# Reading the interface between a minibinder and an MI domain

The surface this binder covers is mostly helical, with a patch of leucine, methionine and phenylalanine side chains next to a stretch rich in glutamate and aspartate. It belongs to a tetrapod MI domain-containing protein. Every structure and outcome here is computed, and none has been checked by experiment.

Target sequence: MNLLLQEFMLSGQVEEAEHCLRDLEVPHFHHELVYEAVVMVLEGSAEGRVQMAVKLLKALWESGLITLDQMNRGFQRVYEELPDLSIDVPLAHVVLEKLVDLCYLEGVITQQLRDQCPGR

Starting minibinder, 91 residues: SPSARAERRRLLERVAPGNPMARFLLLMIEASEAGDPEEMARAVGDSPEEVAERVARIRARRAKRVDHLLNLFDDYLRANPPELAEILRRQ

Predicted starting complex, target first:
């Protein structure tokens, strides 16, 4: 599936997921979702995955479904696990730095969280 | 377990056409599995044995992530009894 097609499919699923997430009463769900989305990108390493993840996280943040605190908690778990992931995926640091920079430019994460990214 | 993971994955695939959350979680799982572990593991100068070990660890980490996403689906179903009942009826 090409990268543009994946972006369209994920965008459509984001709108439907927003509907489901509004009524969900599982407190840990949202920050664990952020964590899994970021790890998925790091292990996939395709350029389109980074753009897709940024669009997903930005849409969830703009809709109010995921707060900046939940973003921070998800990314912090990624930072903590990055050394183990880097053993398996040599370029994980590079992908994470790109993802973090793009998320910061889109307003999805704080400057403090961006500056805490390992390897800065 | 691998067998239980496969069964939960198949349930998610059956539910996804009619359930937006299931479609979303399945998309995340599929995107997680789309990268080629051998391409992701390759580094200049590494022996075939080193690459093979890294591939194995990538696959293990992906399996753990799939389990976590399936657990999130279970959490979703527990929070949505009418949808859980419909799924059980179709079993």
């Amino acid at each position: 599936m090409n990268l543009l097609l994946q972006e369209f499919m994920l965008s459509g699923q984001v709108e439907e997921a927003e509907h489901c997430l509004r009524d969900l009463e599982v407190p840990h769900f949202h920050h664990e979702l952020v964590y899994e989305a970021v790890v998925m990108v790091l292990e996939g390493s395709a350029e389109g995955r980074v753009q897709m993840a940024v669009k997903l996280l930005k849409a969830l943040w703009e809709s109010g479904l995921i707060t900046l605190d939940q973003m921070n908690r998800g990314f912090q778990r990624v930072y903590e696990e990055l050394p183990d992931l880097s053993i398996d995926v040599p370029l994980a640091h590079v992908v994470l730095e790109k993802l973090v920079d793009l998320c910061y430019l889109e307003g999805v994460i704080t400057q403090q969280l961006r500056d805490q990214c390992p390897g800065r | 377990s691998p067998s239980a993971r496969a069964e939960r994955r198949r349930l998610l695939e059956r539910v996804a056409p009619g359930n937006p959350m299931a479609r979303f979680l399945l998309l995340m799982i599929e995107a997680s599995e789309a990268g080629d572990p051998e391409e992701m593991a390759r580094a200049v100068g590494d022996s075939p044995e080193e690459v093979a070990e890294r591939v194995a660890r990538i696959r293990a980490r992906r399996a753990k992530r799939v389990d976590h996403l399936l657990n999130l689906f279970d959490d979703y179903l527990r929070a949505n009894p009418p949808e859980l009942a419909e799924i059980l009826r179709r079993q």

At the start, binder helix 2 lays M21, F24 and M28 on a patch that includes target L21, F29, L33, M40 and L56. Binder helix 4 offers R57, R61 and R65 to target E43 and D88, while helix 3 reaches target E43 and G44. Each mutant is made from the best design so far, called the parent sequence, and compared with it. Edits always refer to binder positions.

## Helix 4 and the target's acidic face

Are R61E and L69Y together deleterious to predicted binding?

Result: Yes, deleterious. In the parent sequence, binder R61 forms salt bridges with target E43 and D88, and binder L69 rests against target E36. The mutant has no reliable placement. A glutamate between two acids probably repels them, though the bulkier tyrosine may share the blame. Neither edit is kept.

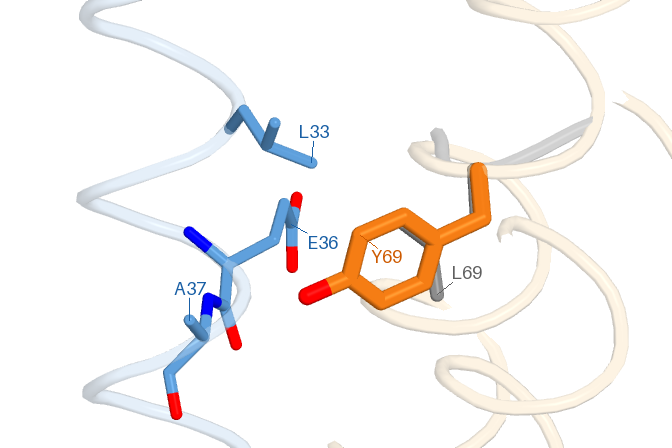
L69Y overlaid on the parent pose near target L33, E36 and A37, with the old side chain gray, the new one orange and target residues blue. The close-ups each come from a single predicted structure, whose polar contacts are dashed; the text counts only contacts that most of the models share.

Can we order R23Y, H68N and L72M without worrying about losing binding?

Result: Yes, predicted binding improves greatly. On helix 4, binder L72 touches only target F29, whereas M72 also reaches target E32 and L33. Binder N68 keeps the histidine's hydrogen bond to target E36 but gives up E32. Position 23, on helix 2, has no lasting contact either way. Flexible methionine may fill the surface better, but no edit is isolated. All three enter the parent sequence.

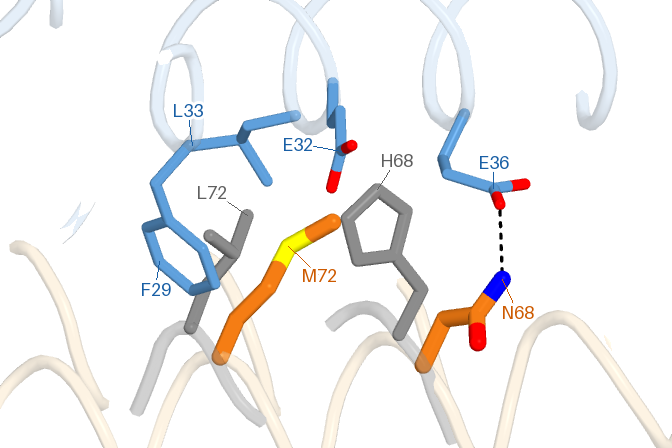
L72M and H68N beside target F29, E32, L33 and E36, with the old binder overlaid on the new pose.

True or false: compared with the parent sequence, R65D changes binding very little.

Result: False; predicted binding deteriorates sharply. Binder R65, on helix 4, pairs with target E36 and E43 and lies against target V39 and M40. With aspartate, no dependable complex emerges. The likely cause is a short, negative side chain replacing a long, positive one between two glutamates. R65 stays.

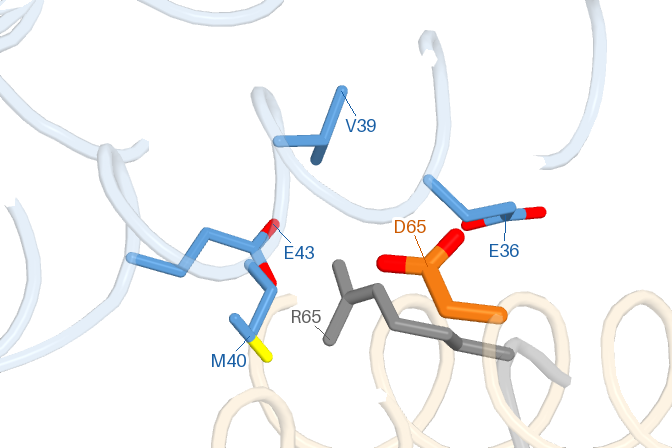
R65D overlaid on the parent pose among target E36, V39, M40 and E43.

## The hydrophobic patch and its surroundings

What happens to binding if we go with L27P, F73Q and L88I?

Result: It is predicted to get much weaker. Binder L27 touches target L56, while P27 holds no contact. Binder Q73 only grazes target F29, and position 88, on helix 5, stays out of the interface. The binder shifts and loses its backbone hydrogen bonds to target R49. Proline may distort helix 2, although removing the phenylalanine could also unsettle the fold. The edits are dropped.

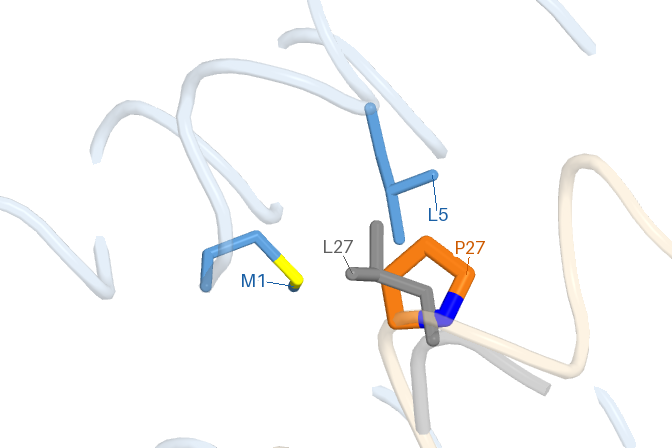
L27P near target M1 and L5, with the old binder overlaid on the new pose.

Is binding worse or better with F24M, M40L and M72L?

Result: Much worse, by prediction. Binder position 24 trades target L60 for L33 while keeping L56. On helix 3, binder L40 only brushes target E43, G44 and V89, where methionine sits more snugly. Binder L72 retreats to target F29 alone. All three edits preserve hydrophobic character, so shape and reach probably matter. The parent sequence stands.

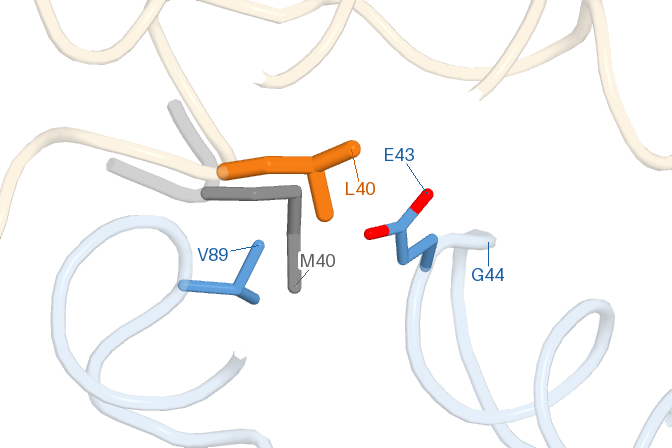
M40L beside target E43, G44 and V89, with the old binder overlaid on the new pose.

Is the combination of L25W, M28W and R61Y deleterious?

Result: Yes, it is predicted to be severely so. Binder M28 nestles among target L33, E36, A37 and M40, and binder L25 skims target L33. The mutant cannot be placed with confidence. Two tryptophans may crowd helix 2 off this patch, and tyrosine cannot replace the salt bridges of binder R61. None is retained.

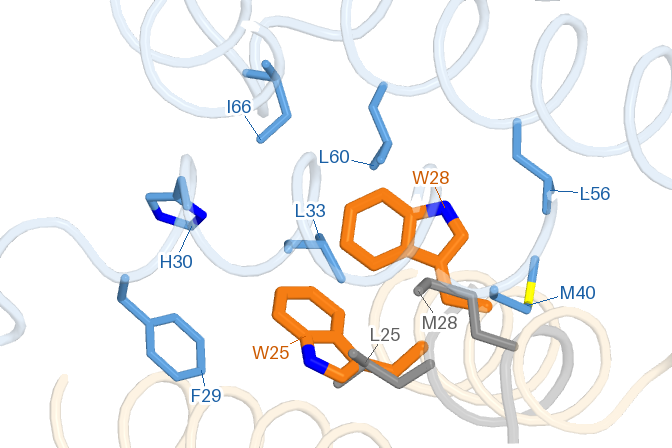
M28W and L25W overlaid on the parent pose near target F29, L33, M40, L56 and L60.

Could we order E39Q, A41N and R65H and expect binding to hold?

Result: No, predicted binding drops steeply. Binder E39 and A41, on helix 3, make only glancing contacts, the first with target S45 and the second with target D88 and P90. The mutant's position is uncertain. Short, mostly neutral histidine seems a poor substitute for arginine between target E36 and E43, but the other edits may contribute. All are discarded.

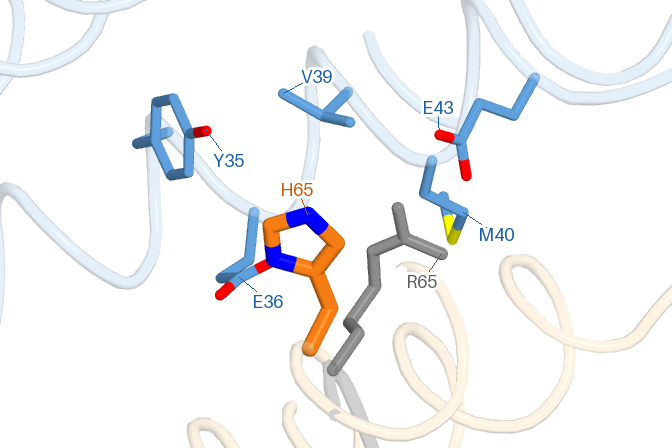
R65H overlaid on the parent pose among target Y35, E36, V39, M40 and E43.

True or false: F24Q makes little difference to binding.

Result: False; modelled binding is far poorer. Binder F24, on helix 2, lies against target L56 and L60, and the glutamine mutant finds no convincing pose. This lone edit suggests that a polar amide cannot replace an aromatic ring against two leucines. F24 stays.

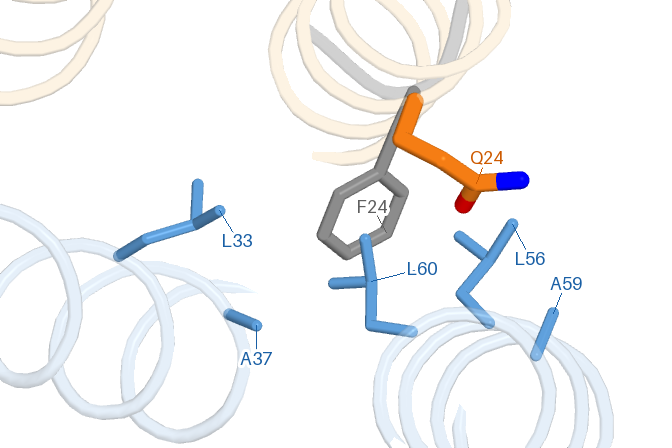
F24Q overlaid on the parent pose near target L33, A37, L56, A59 and L60.

What happens if we choose F24K with A34S?

Result: Predicted binding gets far weaker. The edits alter that same ring and a binder loop residue whose backbone hydrogen-bonds to target R49. No trustworthy complex results. Burying a charge among leucines is probably costly, in keeping with F24Q, though the serine's effect is not separated. Neither is kept.

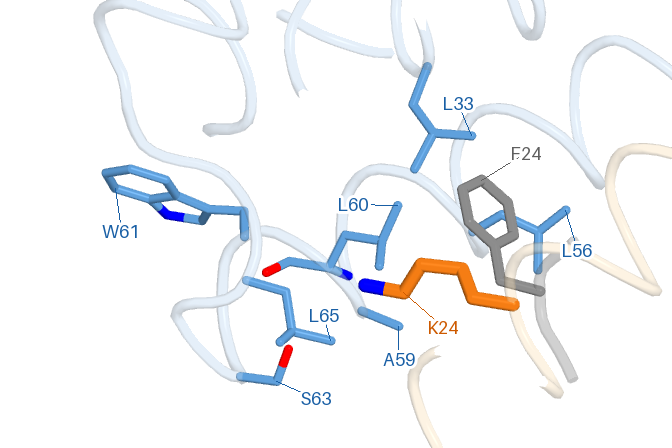
F24K overlaid on the parent pose near target L33, L56, A59 and L60.

## Helix 2 and its neighbours at the interface

Is binding worse or better with Y23R and L27K?

Result: Better, by prediction. Where binder Y23 has no stable partner, the restored R23 forms a salt bridge with target E16. Binder position 27 moves from target L56 to F8 as the pose shifts. Binder P20 gains target E16 and C20, while binder M28 loses target L33 and E36. Long, charged side chains may suit this new seating of helix 2. Both edits join the parent sequence.

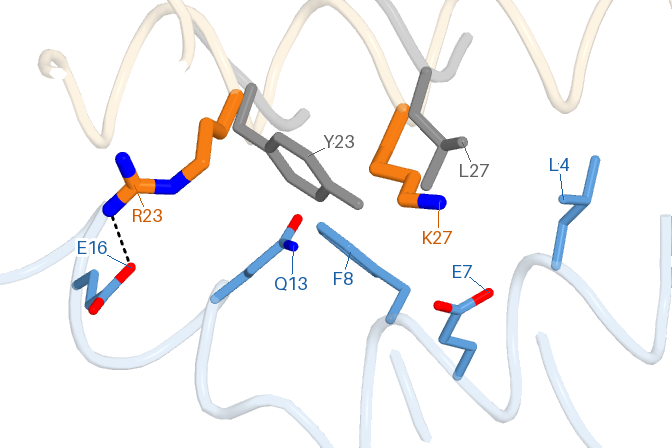
L27K and Y23R near target L4, E7, F8, Q13 and E16, with the old binder overlaid on the new pose.

Is R23M deleterious to binding?

Result: Yes, the predicted loss is large. The salt bridge to target E16 disappears, and binder M23 merely brushes target Q13. Although the earlier pose accommodates an uncharged tyrosine here, the present one appears to depend on the charge pair. R23 stays.

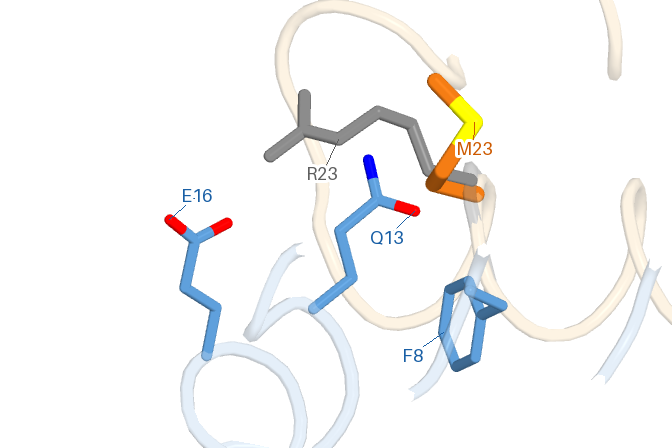
R23M beside target F8, Q13 and E16.

Can we order V44L, R65L and M72I without risking binding?

Result: No, binding is expected to fall sharply. Binder V44, on helix 3, meets target P90, while binder R65 bridges target E36 and E43 and binder M72 spans target F29, E32 and L33. The mutant has no well-defined placement. Leucine cannot form salt bridges, and branched isoleucine may lack methionine's reach, but the effects cannot be separated. The parent sequence is unchanged.

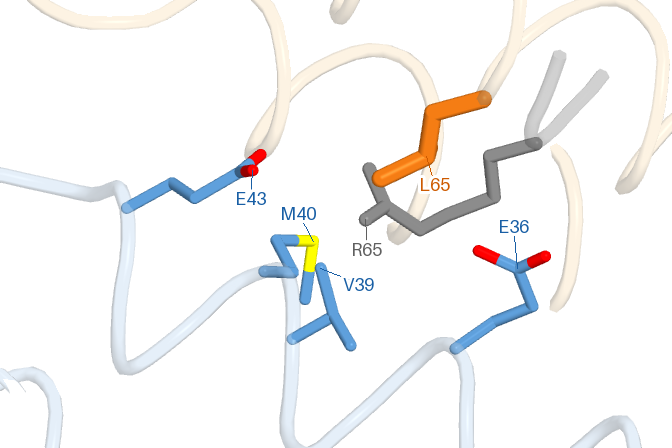
R65L among target E36, V39, M40 and E43.

True or false: P20H with F24M leaves binding about the same.

Result: False; predicted binding deteriorates greatly. Binder P20 sits against target E16 and C20, and binder F24 now meets target F8, A17 and L33. The mutant yields no reliable pose. Compact proline may suit the start of helix 2, and methionine may not replace the ring's broad face. Both edits are dropped.

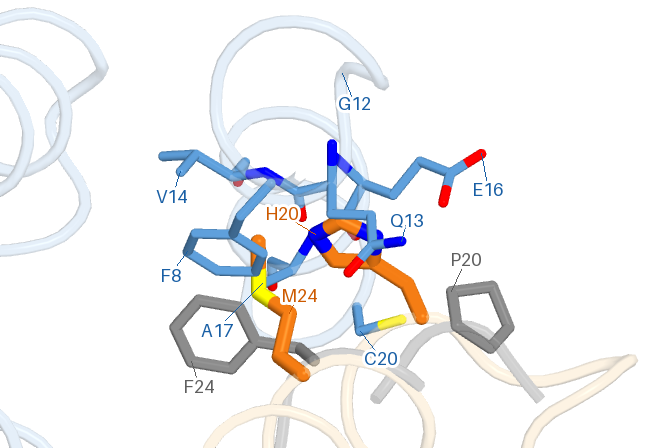
F24M and P20H overlaid on the parent pose near target F8, Q13, E16, A17 and C20.

What happens to binding if we go with K27I?

Result: It becomes much weaker in the prediction. Binder K27 touches target F8, whereas I27 meets target Q13, E16 and A17. The pose shifts, and binder V44 loses target P90. Isoleucine may draw helix 2 into a less favorable position, so new local contacts need not mean a better interface. K27 stays.

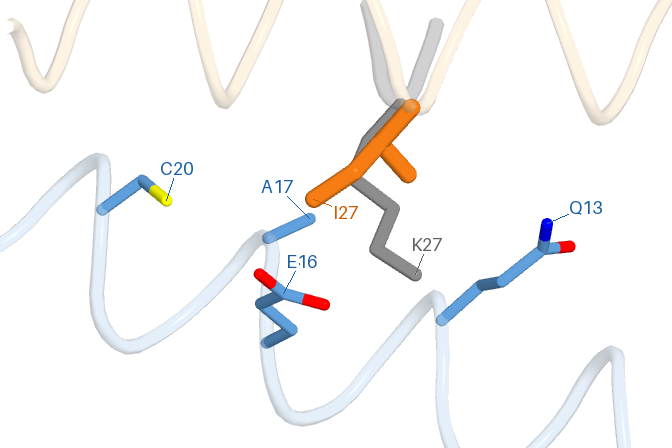
K27I beside target Q13, E16, A17 and C20, with the old binder overlaid on the new pose.

## Along helices 3 and 4

Is binding worse or better with M72K?

Result: Far worse, as computed. Binder M72 covers target F29, E32 and L33, and the lysine mutant has no dependable placement. Lysine could in principle pair with target E32, but putting its charge against phenylalanine and leucine probably costs more than that would repay. M72 stays.

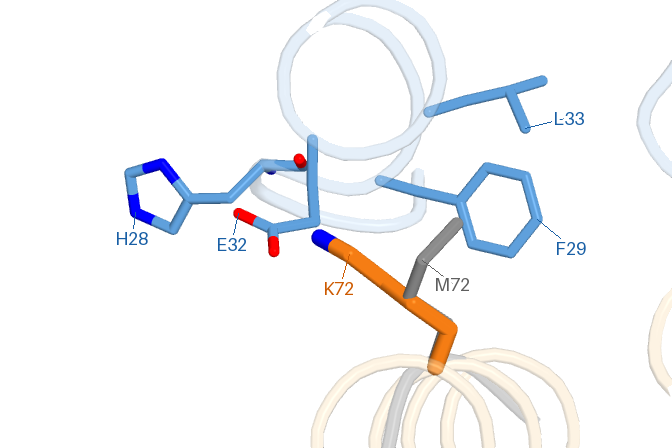
M72K overlaid on the parent pose beside target H28, F29, E32 and L33.

Are A31N, V44F and A79E deleterious together?

Result: Yes, predicted binding suffers greatly. Binder N31 presses on target M40, which alanine only skims. Binder F44 adds target D88 and V89 to the P90 contact, and binder position 79 keeps target V26. Binder R54 loses its hydrogen bond to the backbone of target D88, but the contacts do not clearly explain so large a decline. None is retained.

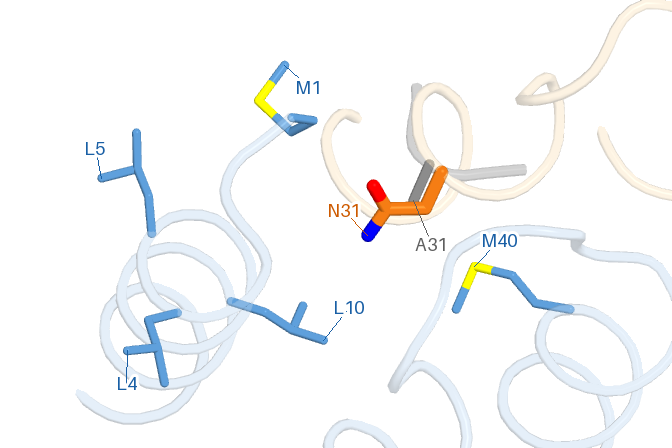
A31N near target M1, L4, L5, L10 and M40.

Can we safely order A34T, R61M and L69M?

Result: No, predicted binding drops a long way. Binder A34 touches target M1, and binder L69 touches target E36. Binder R61 pairs with target E43 and D88 and hydrogen-bonds to the backbone of target D84. The mutant's pose is unresolved. Methionine cannot reproduce that polar network, a plausible cause, though two other edits accompany it. The parent sequence stands.

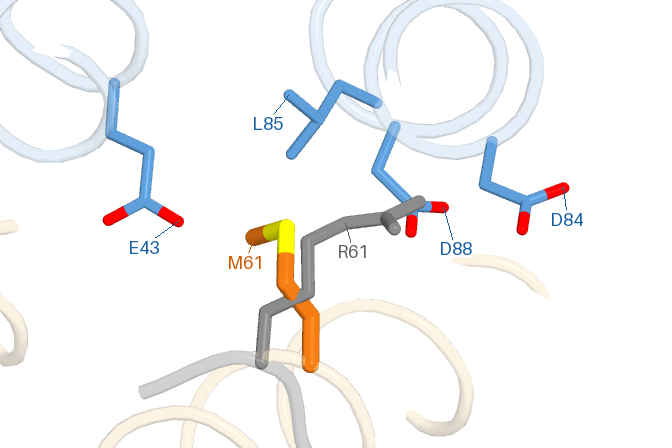
R61M among target E43, D84, L85 and D88.

True or false: M40Q changes binding very little.

Result: False; predicted binding improves greatly. On helix 3, binder M40 only grazes target E43 and S45. Binder Q40 hydrogen-bonds to the backbone of target E43 and settles against target S45. Glutamine has similar reach, and its amide seems better suited to this polar edge than methionine or leucine. Helix 2 also adjusts, with binder F24 gaining target L10 and binder M28 regaining target L33. The edit is kept.

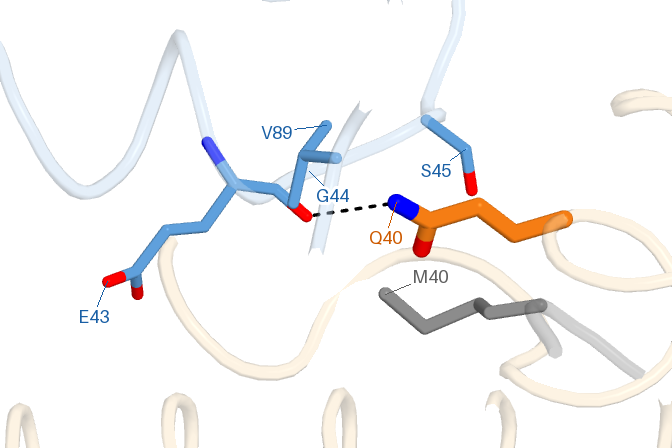
M40Q beside target E43, G44, S45 and V89.

## The whole interface

The M40Q mutant is the best design overall, with a confidently modelled interface and predicted binding far better than at the start. It carries L27K, M40Q, H68N and L72M, with position 23 back at its original arginine.

Final sequence: SPSARAERRRLLERVAPGNPMARFLLKMIEASEAGDPEEQARAVGDSPEEVAERVARIRARRAKRVDNLLNMFDDYLRANPPELAEILRRQ

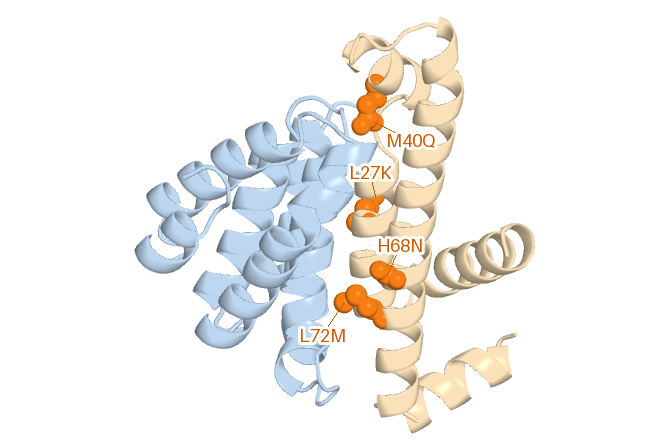
The final complex, with the target pale blue, the binder pale orange and side chains that differ from the start as orange spheres.

The predictions favor a hydrophobic center bordered by well-matched polar groups. In the center, they favor an aromatic ring at binder position 24, which ends up against target L10, Q13, V14, L33 and L56, and flexible methionines at binder positions 28 and 72, both reaching target L33. Along the acidic face, they favor arginines at binder positions 61 and 65, which between them engage target E36, E43 and D88.

At the edges, they favor binder R23 opposite target E16, lysine over isoleucine at binder position 27, and glutamine at binder position 40 to reach the target backbone. Single edits support the preferences at positions 23, 24, 27, 40, 65 and 72, while the case for binder M28, R61 and N68 rests on combined edits.

The changes to avoid, on these predictions, are polar or charged replacements for binder F24, lysine at position 72, and acidic or neutral replacements for the arginines at 23, 61 and 65 in this pose. More tentatively, the predictions also disfavor proline in the middle of helix 2 and tryptophans on its contact face.